Nanobody substitutions against a cyclic nucleotide-binding domain-containing protein

The target is a cyclic nucleotide-binding domain-containing protein from Betaproteobacteria.

Target sequence: MWILSLLKPDPPLASHFMPGKIHHVPAGCALFEEGDAGDTMYILTHGSAEISSPARAVEPLGPGAIVGELSLVAPGPRPATVKARQDCEFVAVDARSFQDIVRDNPAFALEVMRSLARRLPATPQG

Starting nanobody, numbered sequentially like the target: EVQLVESGGGLVQAGGSLRLSCAASGSLSSTLIVGWYRQAPGKQRVVVASIFINGDTFYSNSVKGRFTISRDNAKNTVYLQMNSLKPEDTAVYYCWLITLTLKFYWGQGTQVTVSS

Backbone model:
Amino acid sequence: MWILSLLKPDPPLASHFMPGKIHHVPAGCALFEEGDAGDTMYILTHGSAEISSPARAVEPLGPGAIVGELSLVAPGPRPATVKARQDCEFVAVDARSFQDIVRDNPAFALEVMRSLARRLPATPQG
Amino acid sequence: EVQLVESGGGLVQAGGSLRLSCAASGSLSSTLIVGWYRQAPGKQRVVVASIFINGDTFYSNSVKGRFTISRDNAKNTVYLQMNSLKPEDTAVYYCWLITLTLKFYWGQGTQVTVSS
Repeated sequence: MWILSLLKPDPPLASHFMPGKIHHVPAGCALFEEGDAGDTMYILTHGSAEISSPARAVEPLGPGAIVGELSLVAPGPRPATVKARQDCEFVAVDARSFQDIVRDNPAFALEVMRSLARRLPATPQG
Repeated sequence: EVQLVESGGGLVQAGGSLRLSCAASGSLSSTLIVGWYRQAPGKQRVVVASIFINGDTFYSNSVKGRFTISRDNAKNTVYLQMNSLKPEDTAVYYCWLITLTLKFYWGQGTQVTVSS
């Protein structure tokens, strides 16, 4: 019976259905695509997704994964695409929420920096 | 590692109330997000409510105004107060959390059955 829900057109944006910070992204749809403007980080709370870019192999994502963290520090075009493999829920963390969390929990900033470091390309050689 | 144990489920008549509890084996003060999913028979699991470390709460539209998520850090326990229950609220309710180190944990669930 659930399969009929999977076949119907998905509502336009998760933020319109979830007040505040929750984004629902249907299977096959993107949370954001490379080149999109962005300034918000997301945490995957339900489902499975993937992140990809022209320069890097596809990385699978499960609950607890963060994405979009570079645009939190440097707002601008997204450097990668995040696409849902199944129906997903993401929690948005904007710059203010990030600063509020880090103020009392500085270790969280390290977790975000580790994610950034894992996804940076190698430094070009000379 | 964090273990989560849900309790407080049961059978209740429509219009009634239940309070679900979720006891965490670790400190909730080190938890970034904690929340509840539910899964009805034959349906996919959906988000019900969550509470962020800064106290912000989020509710699905189907429960907004009827359910309240809260936490008691001294008892390491998260609650879901469910009022004005409807038969469509019948489901297994799961507690879940994401730590500040981005580890995800969930419990085994507690059954809520709302009879008409």

Every structure and binding effect here comes from a prediction model, not from measurement.

Problem 1. What does L32P in the binder's CDR1 do? Solution. It is predicted to diminish binding, so the starting design remains the parent sequence. L32 rests against target I43, on a strand, and F108, on a helix. With proline, the model cannot place the binder reliably. Proline may both shorten the reach to this hydrophobic pair and distort the loop.

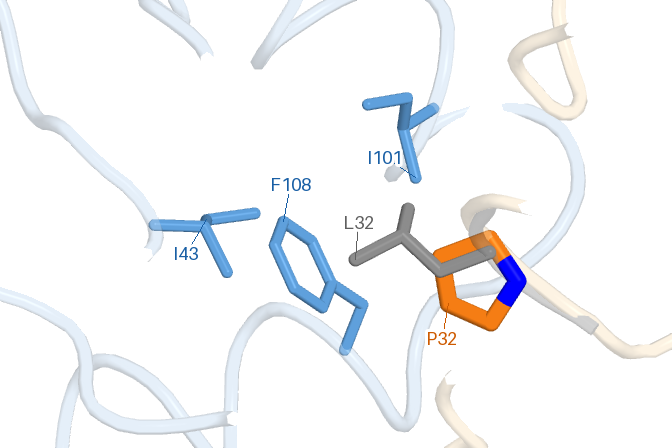
L32P overlaid on the parent's pose near target I43, I101 and F108, with the old side chain gray, the new one orange and target residues blue. Only one of the repeated predictions is pictured each time, with dashes for its possible hydrogen bonds; the text follows the consensus of the predictions, so the two can differ.

Problem 2. How does L32H fare at the same position? Solution. Predicted binding is reduced, and the parent sequence stays. Again, no trustworthy pose emerges. A polar imidazole ring is plausibly a poor replacement for leucine against target I43 and F108.

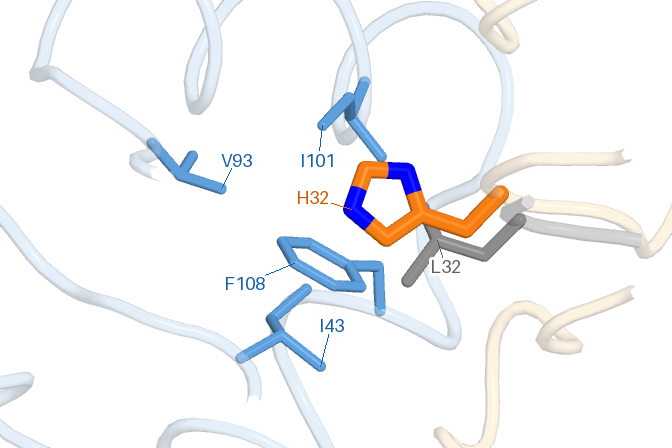
L32H beside target I43, V93, I101 and F108.

Problem 3. What follows from F52W with I53V in CDR2? Solution. Predicted binding is essentially unchanged, and neither is kept. W52 covers target V91, V93 and I101 as phenylalanine did, and V53 still meets target I101. The binder shifts, losing the hydrogen bond from its Y37 to the target T45 backbone but forming one from its R45 to target H46. These exchanges may roughly cancel.

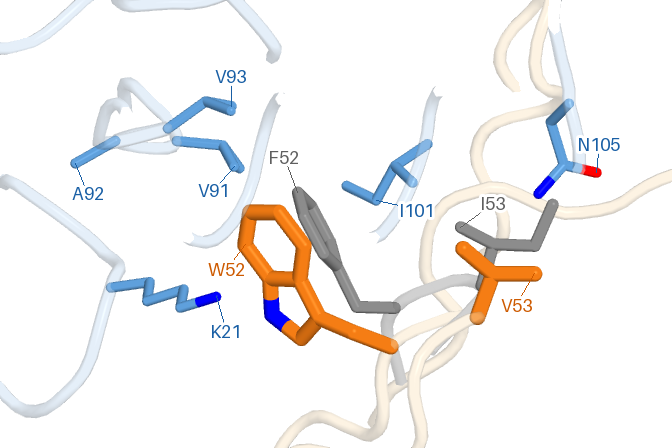
F52W and I53V near target V91, V93 and I101.

Problem 4. What about F52L in CDR2 together with L100F in CDR3? Solution. The pair is predicted to boost binding, and the candidate becomes the parent sequence. In a shifted pose, L52 keeps target V91 but exchanges V93 and I101 for P19 and I22. F100 retains target N105 and moves from F108 to I101. Binder S50 also gains a hydrogen bond to target E89. The hydrophobic bulk may be better distributed, but neither substitution can be credited alone.

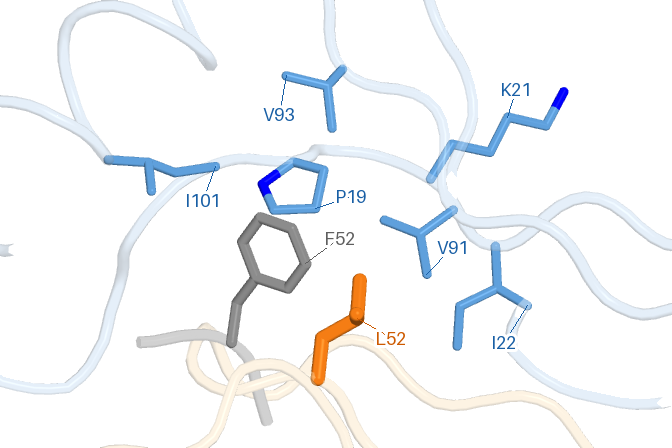
F52L among target P19, I22, V91, V93 and I101.

Problem 5. Does F58S in CDR2 help or hurt? Solution. It is expected to help and is carried forward. F58 lay against target I22 and H24, while serine keeps only I22. Nearby, binder L52 moves from target P19 to G20, and binder N54 forms a hydrogen bond to the target M18 backbone. Removing the ring may let CDR2 settle more closely along this stretch.

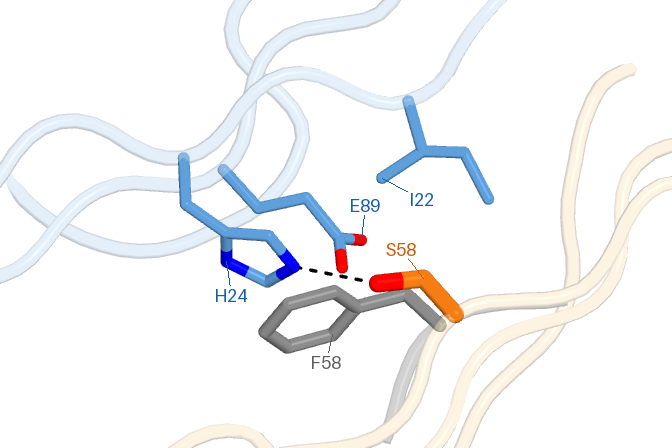
F58S near target I22, H24 and E89.

Problem 6. What is the effect of T101K in CDR3? Solution. The candidate is inferior by the score and is dropped. T101 only grazes target A107 and E111. Lysine could in principle pair with the glutamate, yet it makes only faint contact and no salt bridge. The pose shifts, and binder I33 loses target T45 while binder N54 loses target F17. A nearby opposite charge does not guarantee a useful interaction.

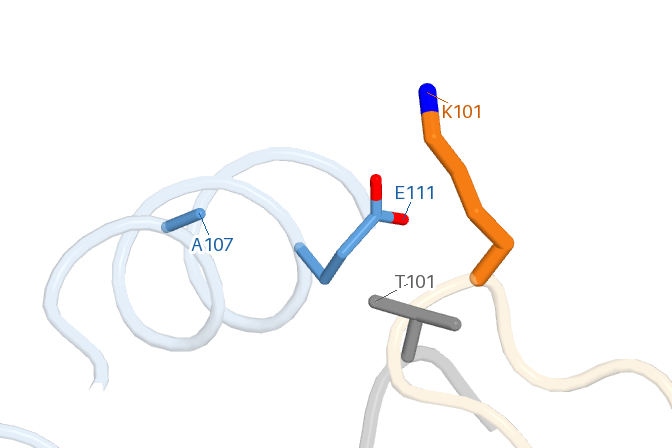
T101K beside target A107 and E111.

Problem 7. How do D56N in CDR2 and T101S in CDR3 perform together? Solution. Predicted binding is sharply reduced, so both are discarded. D56 brushes target G20, K21 and I22, whereas N56 brushes P19 and S97 in a shifted pose. S101 stays marginally in touch with target E111. Losing a negative charge near target K21 might matter, but such light contacts do not explain so large a drop or show which substitution causes it.

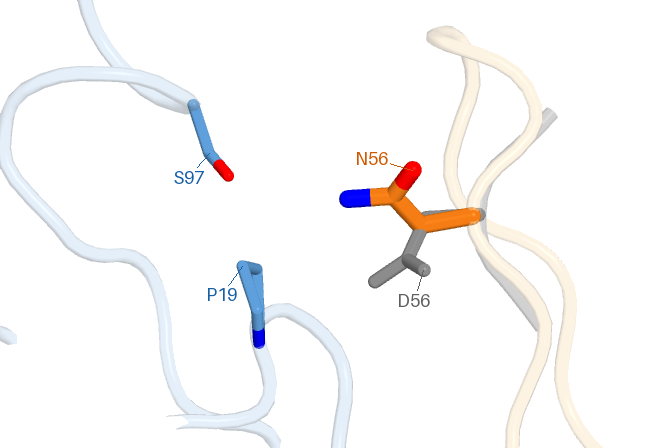
D56N near target P19 and S97, with the parent overlaid on the new pose.

Problem 8. What happens with N54F in CDR2? Solution. The candidate is about level by the score, and the parent sequence stands. N54 contacts target F17, M18 and P19 and hydrogen-bonds to the M18 backbone. Phenylalanine gives up that bond and lies against target F17 and I101. The hydrophobic contact may compensate, which suggests that the bond is replaceable.

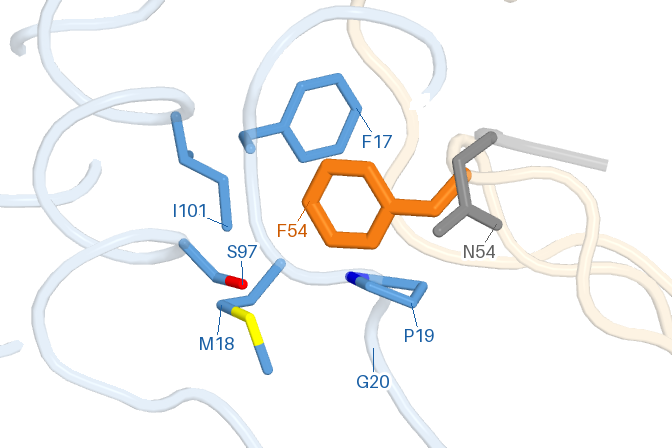
N54F near target F17, M18, P19 and I101.

Problem 9. What does I53S in CDR2 do? Solution. It is expected to hurt and is not kept. I53 sits against target M18, while serine, in a shifted pose, hardly reaches target I101 and N105. Binder I33 also loses target T45. Serine is probably too short to replace the lost packing with a firm contact of its own.

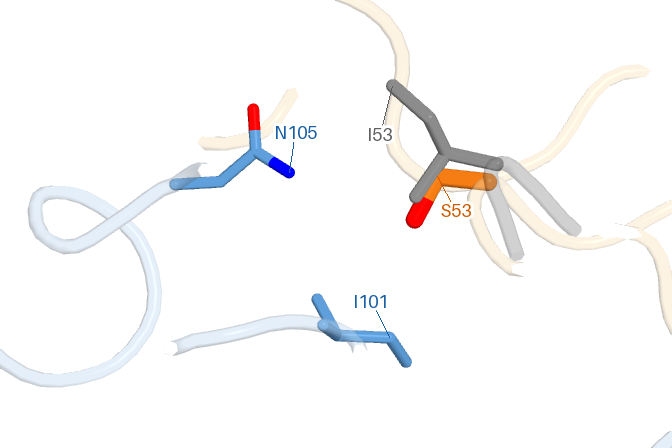
I53S near target I101 and N105, with the parent overlaid on the new pose.

Problem 10. How does S50Y in CDR2 compare with the parent sequence? Solution. It is predicted to diminish binding greatly and is set aside. The hydrogen bond from S50 to target E89 disappears, and tyrosine leans on target I22 instead. As the binder moves, its V47 loses target H46 and its I33 loses target T45. The ring may be too bulky to fit against these target strands.

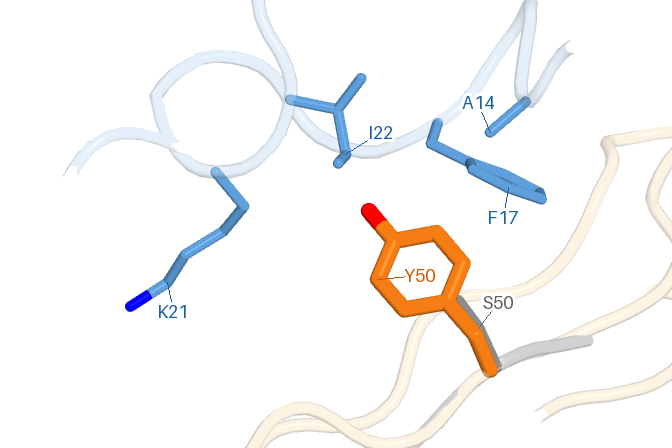
S50Y near target F17, K21 and I22, with the parent overlaid on the new pose.

Problem 11. What results from L32I in CDR1 with N54M in CDR2? Solution. The candidate is far inferior by the score, and the parent sequence remains. I32 touches target I43 as leucine did. M54 finds no stable partner, giving up asparagine's contacts with target F17, M18 and P19, and binder L102 loses target F108. Since N54F lost the M18 hydrogen bond harmlessly, uncompensated packing losses or isoleucine's different shape are likelier causes, though they cannot be separated.

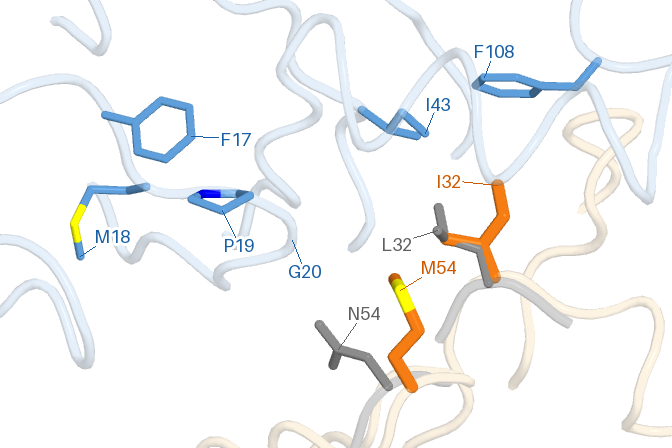
N54M and L32I near target F17, M18, P19, I43 and F108.

Problem 12. What do S50N and I53N in CDR2 do when combined with F100L in CDR3? Solution. Predicted binding is improved, and all three enter the parent sequence. N50 gives up the bond to target E89 and only skims I22 and V91. N53 leaves target M18 to lie against I101 and hydrogen-bond to N105, a link serine did not make. The restored L100 keeps target N105 and trades I101 for F108. The pose shifts, bringing binder L32 onto target F108 and binder I33 onto target I43 and V91. The gain may come from this combined fit, and no single substitution is isolated.

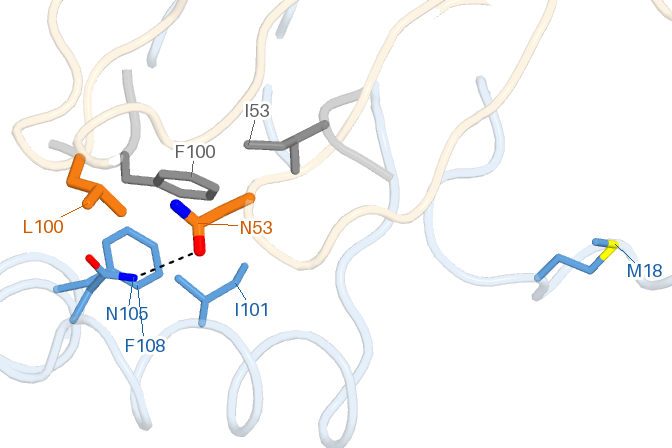
F100L and I53N near target M18, I101, N105 and F108.

Problem 13. What is the outcome of N50Y and Y59K in CDR2 plus T101D in CDR3? Solution. The set is expected to hurt severely and is rejected. The original residues make only light contacts: N50 with target I22 and V91, Y59 with I22, and T101 with E111. The candidate has no dependable pose. Tyrosine may again crowd position 50, and aspartate may repel target E111, but the individual effects are unknown.

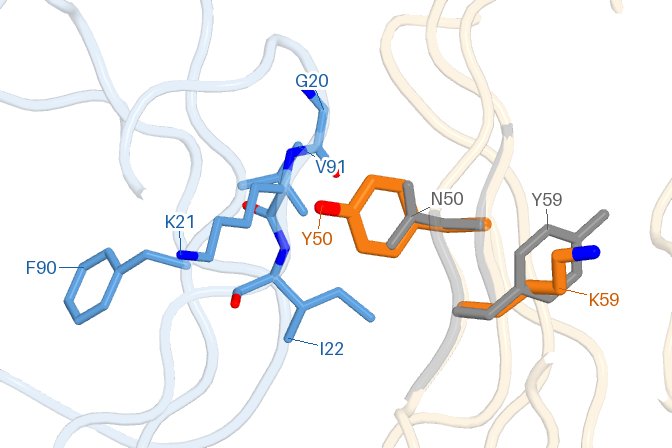
N50Y and Y59K overlaid on the parent's pose near target K21, I22 and V91.

Problem 14. How does L32V in CDR1 fare? Solution. Predicted binding is reduced, so leucine stays. Valine still touches target I43 and F108, but binder I33 loses target I43, binder I98 loses target T45, and binder D56 loses a hydrogen bond to target S97. The shorter, beta-branched side chain may seat the binder less well. Taken with the other substitutions here, this suggests that leucine's shape matters as well as its hydrophobicity.

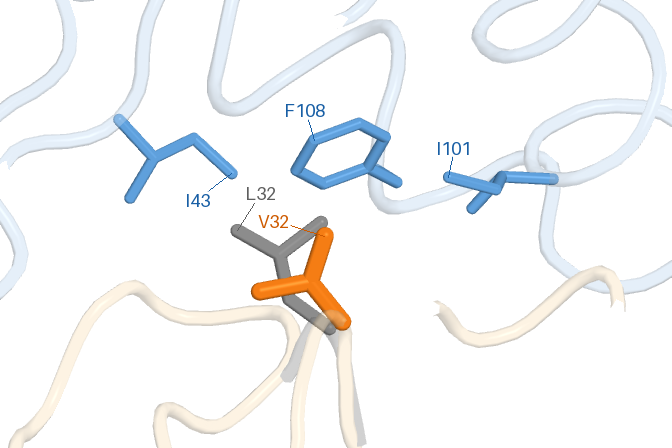
L32V beside target I43, I101 and F108.

Problem 15. What does L102Q in CDR3 do? Solution. It is predicted to boost binding and is retained. L102 simply rests on target I66. Glutamine preserves that contact and adds hydrogen bonds to the I66 backbone and to target E111. Its amide seems well suited to a spot where a hydrophobic side chain lies beside available polar groups.

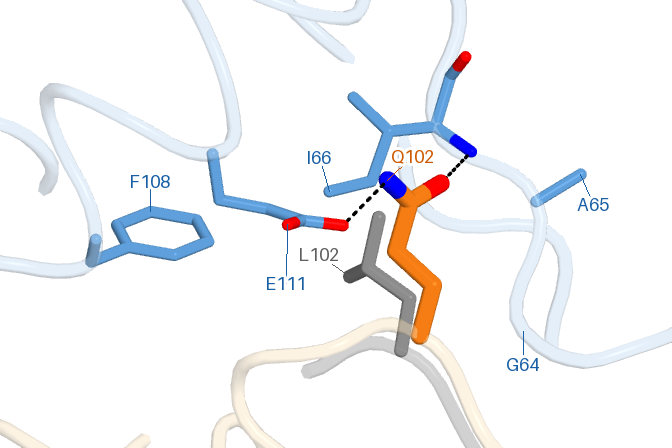
L102Q near target G64, A65, I66, F108 and E111.

The best design carries S50N, F52L, I53N, F58S and L102Q. It is far superior to the start by the score, and its interface is predicted with confidence.

Final sequence: EVQLVESGGGLVQAGGSLRLSCAASGSLSSTLIVGWYRQAPGKQRVVVANILNNGDTSYSNSVKGRFTISRDNAKNTVYLQMNSLKPEDTAVYYCWLITLTQKFYWGQGTQVTVSS

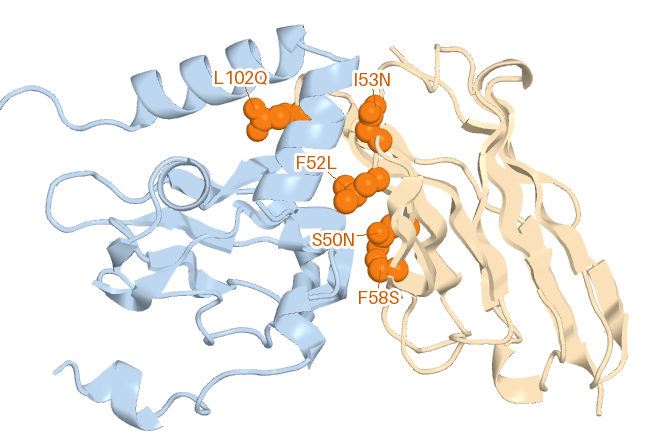
The final complex, with the target pale blue, the binder pale orange and side chains that differ from the start as orange spheres.

The predictions favor a hydrophobic center with well-placed polar groups around it. At the center, binder L32 meets target I43, I66 and F108, supported by I33 on target I43 and V91, L52 on target V93, and L100 on target F108. Binder Y37, W96 and I98 gather around target T45, while binder R45, V47 and F104 contact target H46, E89 and P63, respectively.

Around this center, the favored side chains can hydrogen-bond. Binder Q102 links the target I66 backbone and E111, and a small serine at binder position 58 reaches the target G20 backbone. Binder N53, N54 and D56 pair with target N105, D100 and S97, respectively, although their separate contributions in this pose are untested.

The predictions argue against replacing binder L32 with proline, histidine or valine, and against tyrosine at 50, serine at 53, a return to phenylalanine at 58, or lysine at 101. Isoleucine at 32, methionine at 54, asparagine at 56, lysine at 59, and serine or aspartate at 101 are disfavored only as parts of combinations.